# Mutating a minibinder against Nitrospira TonB

The target is the energy transducer TonB from Nitrospira.

Target sequence: MPSIRESIRLVNRPTPRAREAIVSRILHADYGWLAEMLFAKVEQSKRYPTFAKSRRWQGNVMLQAVIHEDGSISDITIVTPSGHSILDLDAVALLEQASPVQLKYPLGQSHVVVHIPIGYRLE

Starting binder: EKFDKENAILILTVEKIGKLTLVTKEILDKNGNKDTEFWLITEKEAKEKVKEILKENPDFEVIYQ

Structure prediction before any mutation:
Amino acid sequence: MPSIRESIRLVNRPTPRAREAIVSRILHADYGWLAEMLFAKVEQSKRYPTFAKSRRWQGNVMLQAVIHEDGSISDITIVTPSGHSILDLDAVALLEQASPVQLKYPLGQSHVVVHIPIGYRLE
Amino acid sequence: EKFDKENAILILTVEKIGKLTLVTKEILDKNGNKDTEFWLITEKEAKEKVKEILKENPDFEVIYQ
């Protein structure tokens, strides 16, 4: 399915020339490839911790991290815990082990802050 | 890097990726300085995230693409 984008501009007082320069740069800002890559890399490595599985613990972890221009991942924090620390710690380890990622395209800046979900569901 | 708020734009992009929704917040200035943050979240969470970002940045104009 095609992606739908909405752009919201900061209320500011740029000159017309500054506005034109900024707008021309936004035509190439697309981080869907990075989000998909990170999500896929984590899902491929995810294994249900044996103890959590035996207890039938489930939940979703939301992690925040910093992706650097060289593909390294740092500053991994738990934004929303799953309710079970063993799942939360497993999620952090998964993202740590994903570092470094091979960037498909340059970030165009020193780093990007990302929020990625890791789900633990029993079938 | 320091942002010149008088010459910066906030760009908010919402894109569906499978069952999830990608919300991307970018602040760009004329000099090429930018800060990017994104959330890969549910559609319901994306609607709330957009509202939160707009509430936190009340002086910004909205540009739709």

All structures here are computed, as is every verdict on whether a mutation helps, hurts or preserves binding; nothing is measured.

## Round 1: A to L at position 8, F to I at position 38

With these two mutations, the binder is expected to bind just as before, so the starting design remains the template. Loop position 8 loses its backbone hydrogen bond to target N12. In the third strand, I38 gives up packing on target L34, A35 and V112 but keeps Y31, V114 and the backbone bonds to V113 and H115. A smaller hydrophobic residue apparently suffices here.

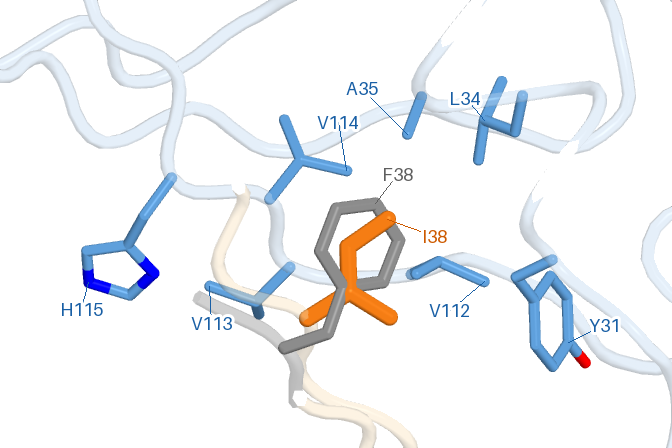
F to I at position 38 near target Y31, V114 and H115, with the old side chain gray, the new one orange and target residues blue. Throughout, dashed lines are the polar contacts of just the one model drawn; only those that persist from model to model count as bonds in the text.

## Round 2: N to D at position 7

The D7 variant is predicted to engage the target as strongly as the template, which stays. The binder's loop residue N7 packs on target P14, whereas D7 only grazes N12, suggesting that the P14 contact is dispensable.

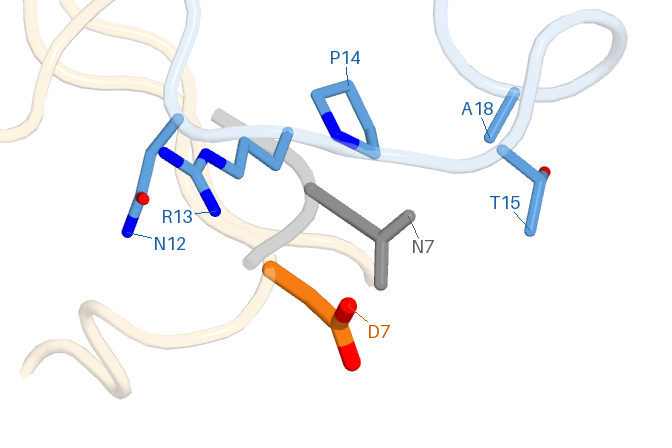
N to D at position 7, near target N12, R13 and P14.

## Round 3: E to V at position 26, I to R at position 27

Our model estimates that this pair does not change binding, and it is not kept. Both sit in the binder's second strand. Position 26 only brushes target A29 before and after, and position 27 has no lasting contact, so there is probably little to lose.

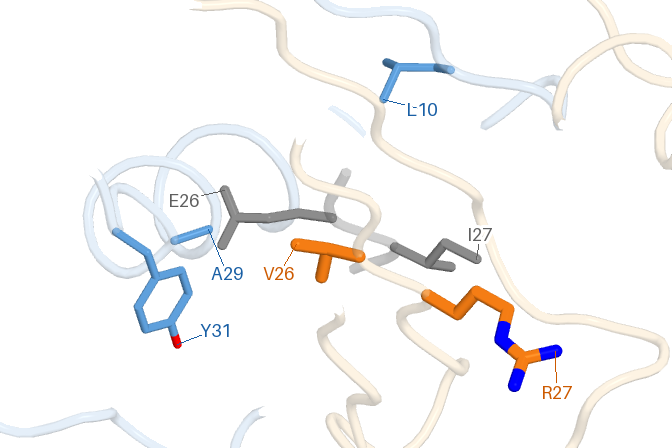
E to V at position 26 and I to R at position 27, with target A29 and Y31.

## Round 4: F to Y at position 60

Prediction: adding this hydroxyl to the binder leaves binding as is, so the template stands. Loop residue F60 rests on target L10 and V11, while the more polar Y60 hardly reaches V11. That packing seems to count for little.

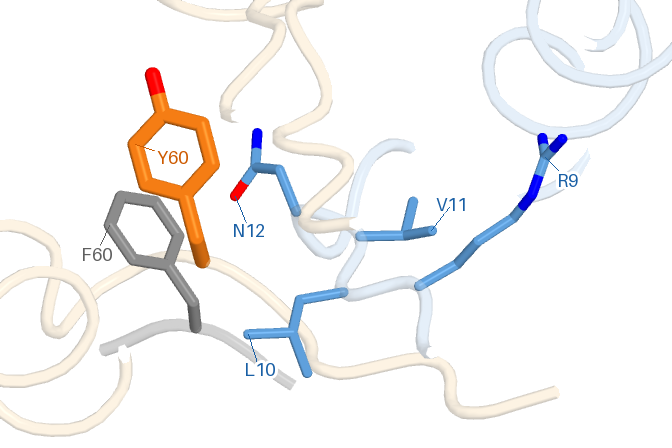
F to Y at position 60, beside target L10 and V11.

## Round 5: I to N at position 63

With N63, the binder is expected to bind much as before, and the template is unchanged. I63, in the fourth strand, pairs its backbone with target S7 and packs on R9. Asparagine keeps only glancing contact with both, hinting that this edge is not a main anchor.

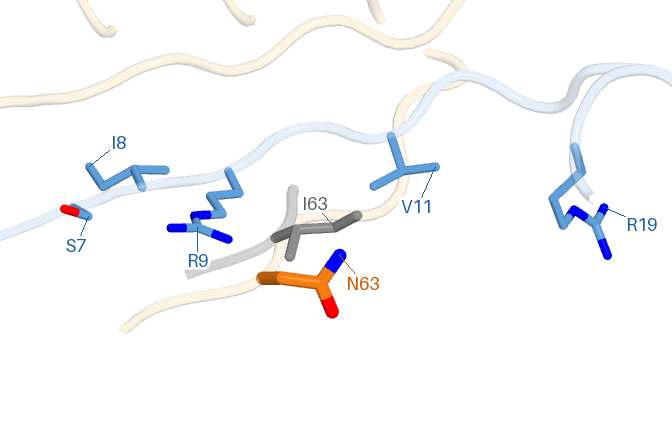
I to N at position 63, near target S7 and R9.

## Round 6: L to M at position 12, E to D at position 61

This variant engages the target about as strongly as the template in the prediction, and is set aside. Binder position 12, in the first strand, is peripheral with either residue. D61, in the fourth, loses the backbone bond that E61 makes to target R9, again at no evident cost.

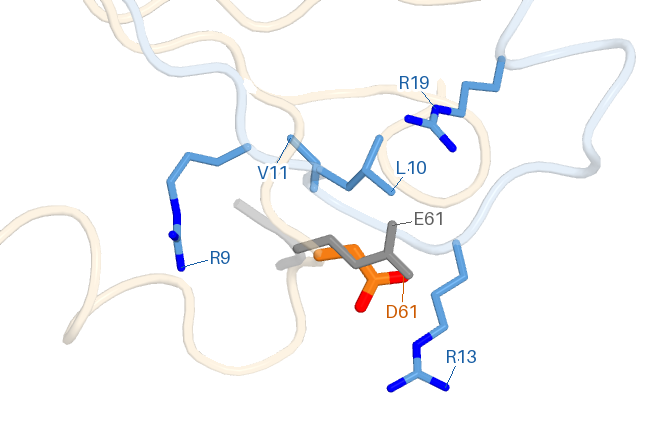
E to D at position 61, near target R9, L10 and V11.

## Round 7: L to Y at position 10

Our model estimates that Y10 boosts binding, and this design becomes the template. The binder's L10, in the first strand, shares a backbone hydrogen bond with the target's L10, yet Y10 has no stable target contact. The pose shifts: binder I9 gains packing on target R19, while binder K30 leaves I22 and F60 leaves L10 and V11. The benefit may come from this rearrangement, though the contacts alone do not explain it.

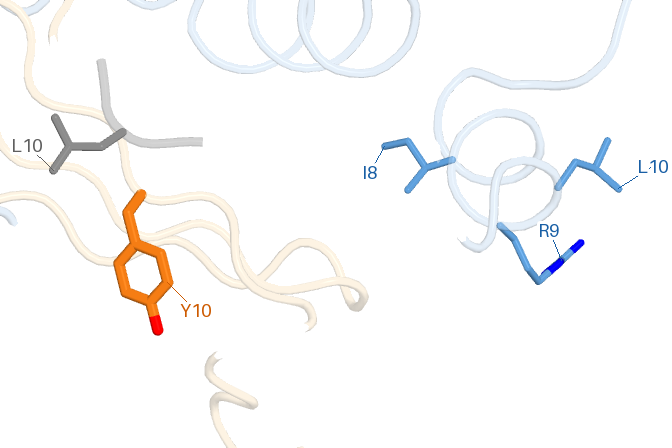
L to Y at position 10, with target I8, R9 and L10.

## Round 8: F to Q at position 38, L to N at position 40

Prediction: these mutations in the binder's third strand greatly weaken binding, so both are dropped. F38 covers target Y31, L34, A35, V112 and V114, and L40 covers A35, F39, I116 and P117. The two amides keep the backbone bonds to V113 and H115, but of that packing only V114 survives. Backbone pairing is apparently not enough without nonpolar side chains over this greasy patch, although the loss cannot be divided between the two mutations.

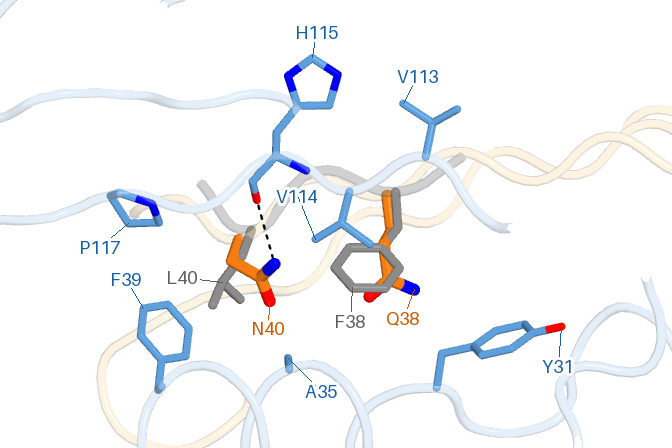
F to Q at position 38 and L to N at position 40, near target Y31, A35, F39 and V114.

## Round 9: E to M at position 37, W to Y at position 39

With this pair, the binder is expected to bind far less avidly, and the template stays. On the same strand, binder E37 and W39 each hydrogen-bond to target H115. M37 and Y39 still pack against it, but neither bond remains. Binder T36 also loses its backbone bond to target Q109, and L40 its packing on I116. Polar recognition of H115 probably matters, though neither mutation is tested alone.

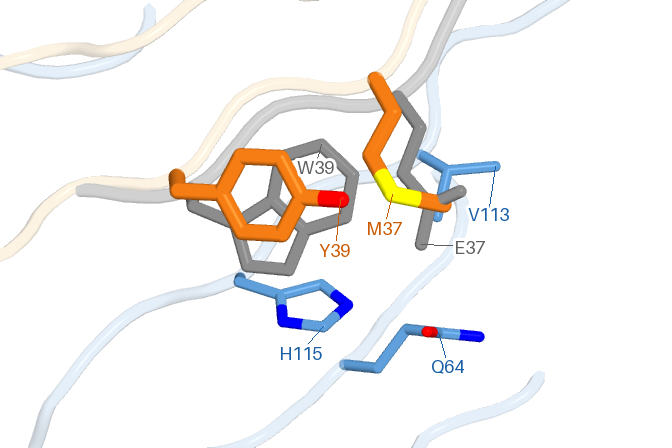
E to M at position 37 and W to Y at position 39, near target V113 and H115.

## Round 10: I to V at position 11

The V11 variant is predicted to hold the target as strongly as the template and is not adopted. Both side chains pack from the first strand onto target V23, so the smaller nonpolar one seems adequate, even though binder I9 loses touch with R19.

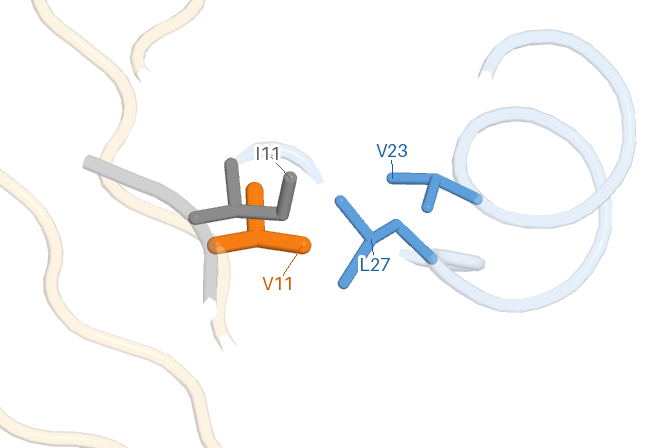
I to V at position 11, with target V23 and L27.

## Round 11: E to R at position 15

Our model estimates that this charge reversal does not change binding, so E15 stays. In the binder's first strand, E15 sits near the like-charged target D30, and R15 turns that into a salt bridge. Water may screen the pair, or binder L22's lost packing on target A35 may offset the gain.

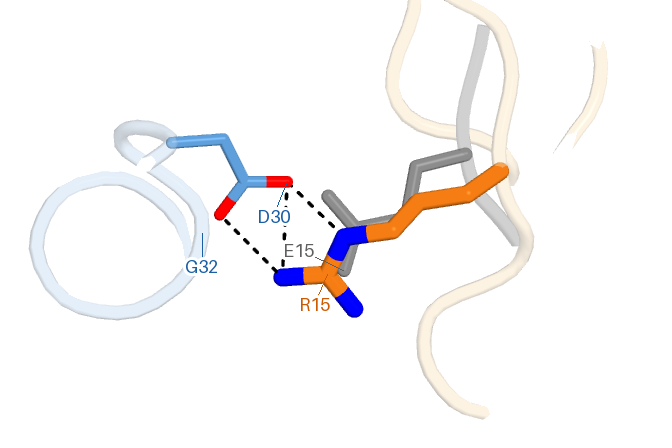
E to R at position 15, near target D30.

## Round 12: E to P at position 61

Prediction: P61 in the binder weakens binding, and it is discarded. In the current pose, E61 forms a salt bridge with target R19. Proline only skims target I8 through N12, the pose shifts, and binder I9 comes off R19. Aspartate, tolerated here in the earlier pose, keeps both the charge and the backbone NH that suits a strand. Proline has neither, which may explain the difference.

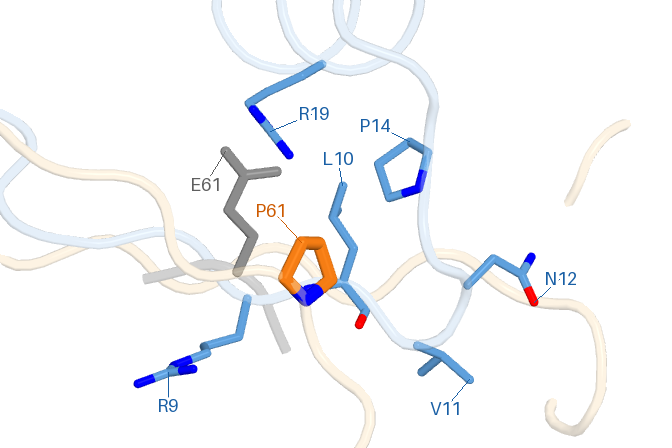
E to P at position 61 near target R9, V11 and R19, with the old binder laid onto the new pose.

## Round 13: I to V at position 9, L to E at position 28

With these mutations, the binder is predicted to bind more avidly, and both enter the template. V9, in the first strand, keeps target R19 and adds I22. Position 28, in the second, trades packing on I26 for packing on I22 and a salt bridge with R25. Binder E6 also gains a salt bridge with target R9, while K34 loses its hydrogen bond to Y31. A small hydrophobe and an acid plausibly suit this helix of mixed nonpolar and basic residues, but neither can be credited alone.

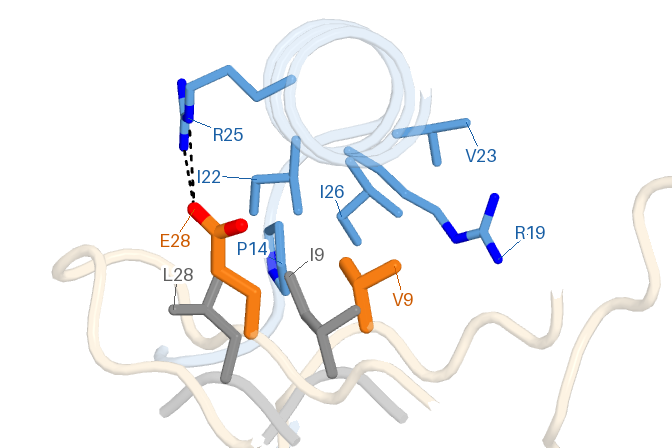
I to V at position 9 and L to E at position 28, near target R19, I22, R25 and I26.

## Round 14: I to T at position 11

The T11 variant is predicted to engage the target far less strongly than the template, so I11 stays. Isoleucine packs on target V23 and I26, while threonine scarcely meets I26. The pose shifts, breaking binder E6's salt bridge with R9 and N7's packing on N12 and R13. Similarly sized valine is tolerated on the previous template, so polarity is the likely problem.

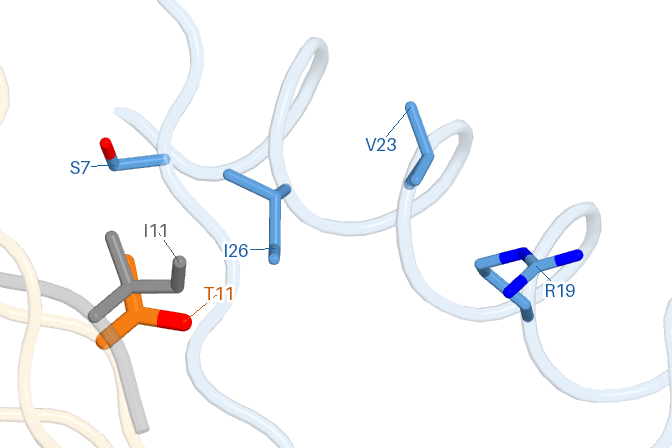
I to T at position 11, near target V23 and I26.

## Round 15: E to R at position 37, F to W at position 38

Our model estimates that this pair diminishes binding, and it is left out. Binder W38 keeps the backbone pairing and most of the hydrophobic contacts, missing target V112. R37 still packs on V113 but loses H115 altogether. As in round 9, the T36 backbone bond to target Q109 and the L40 contact with I116 also go. Both rounds replace E37, which makes it a suspect, but tryptophan's bulk could contribute.

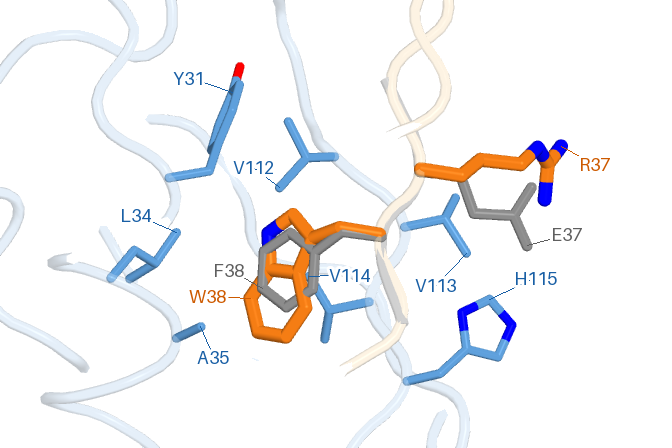
E to R at position 37 and F to W at position 38, near target Y31, V113 and H115.

## Round 16: I to M at position 63

Prediction: M63 in the binder leaves binding as is, and the template keeps I63. In this pose, both residues lie against target L27, so one nonpolar side chain seems to stand in for the other.

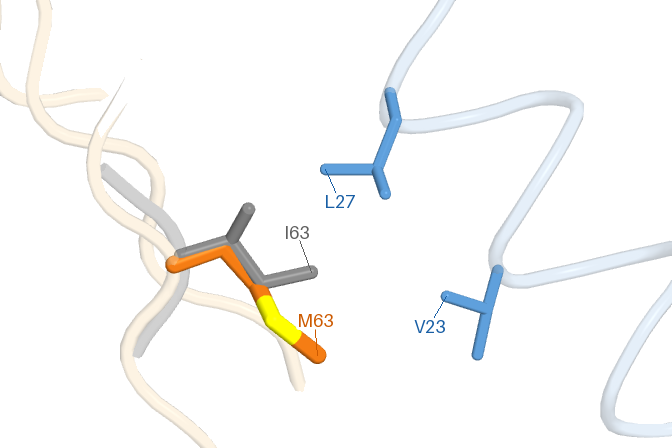
I to M at position 63, with target V23 and L27.

## Round 17: K to S at position 34, I to A at position 41

With these shorter side chains, the binder is expected to bind just as before, and neither is retained. Binder K34 packs on target Q109, which S34 merely brushes, and position 41 has only marginal contact with M62 either way. These flanks of the third strand appear forgiving.

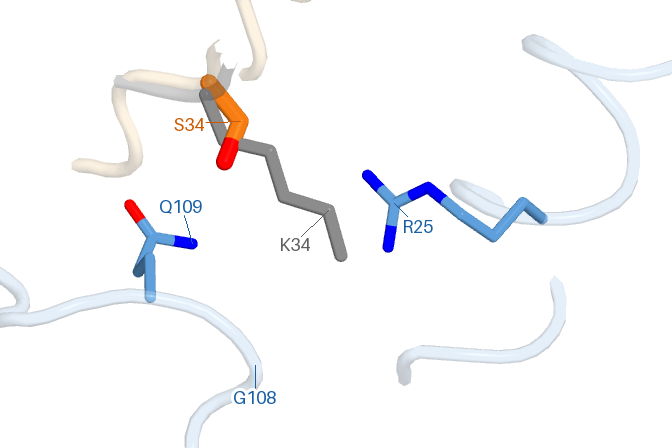
K to S at position 34, near target G108 and Q109.

## Round 18: E to R at position 15, L to F at position 40

This variant is predicted to engage the target as strongly as the template, which stays. Binder R15 again pairs with target D30. F40 keeps A35, F39 and the backbone bond to H115, exchanging I116 and P117 for E36. Since R15 alone is neutral in round 11, position 40 probably accepts an aromatic ring.

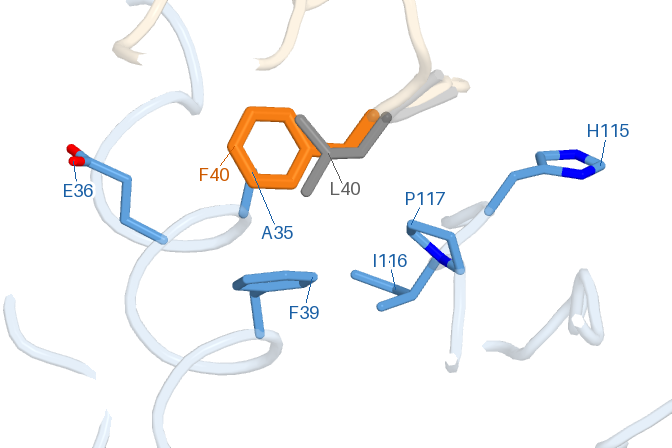
L to F at position 40, near target A35, E36, F39 and I116.

## What this target wants from a binder

The best design is the round 13 template, with a confidently modelled interface and stronger predicted binding than the start. It carries I to V at position 9, L to Y at position 10 and L to E at position 28.

Final binder: EKFDKENAVYILTVEKIGKLTLVTKEIEDKNGNKDTEFWLITEKEAKEKVKEILKENPDFEVIYQ

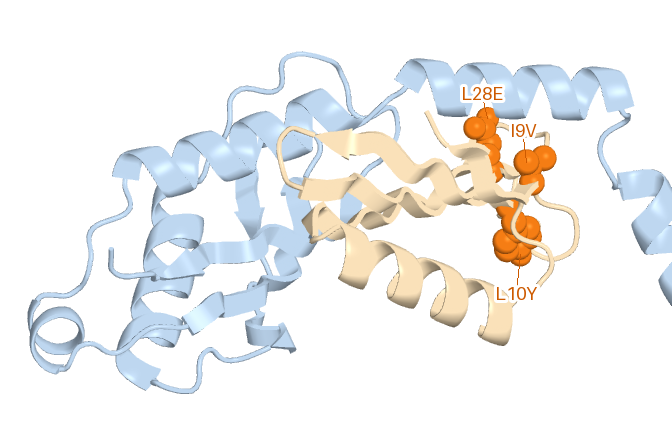
The final complex, with the target pale blue, the binder pale orange and side chains that differ from the start as orange spheres.

The predictions favor a binder strand, T36 through L40, paired with target V113 and H115. Positions 38 and 40 want hydrophobic side chains over the patch around target Y31, A35, F39 and V114, with some freedom in shape. Between them and just before, W39 and E37 supply hydrogen bonds to target H115.

Along the target helix from R19 to L27, the predictions favor isoleucine or valine at binder position 11, V9 together with E28, and E61 opposite R19. Y10 is favored too, apparently indirectly. Binder positions 15, 34, 41 and 63 look permissive.

The changes to avoid, on these predictions, are polar residues at both 38 and 40, a polar residue at 11, proline at 61, and combinations that remove hydrogen bonds from the binder's side chains to target H115.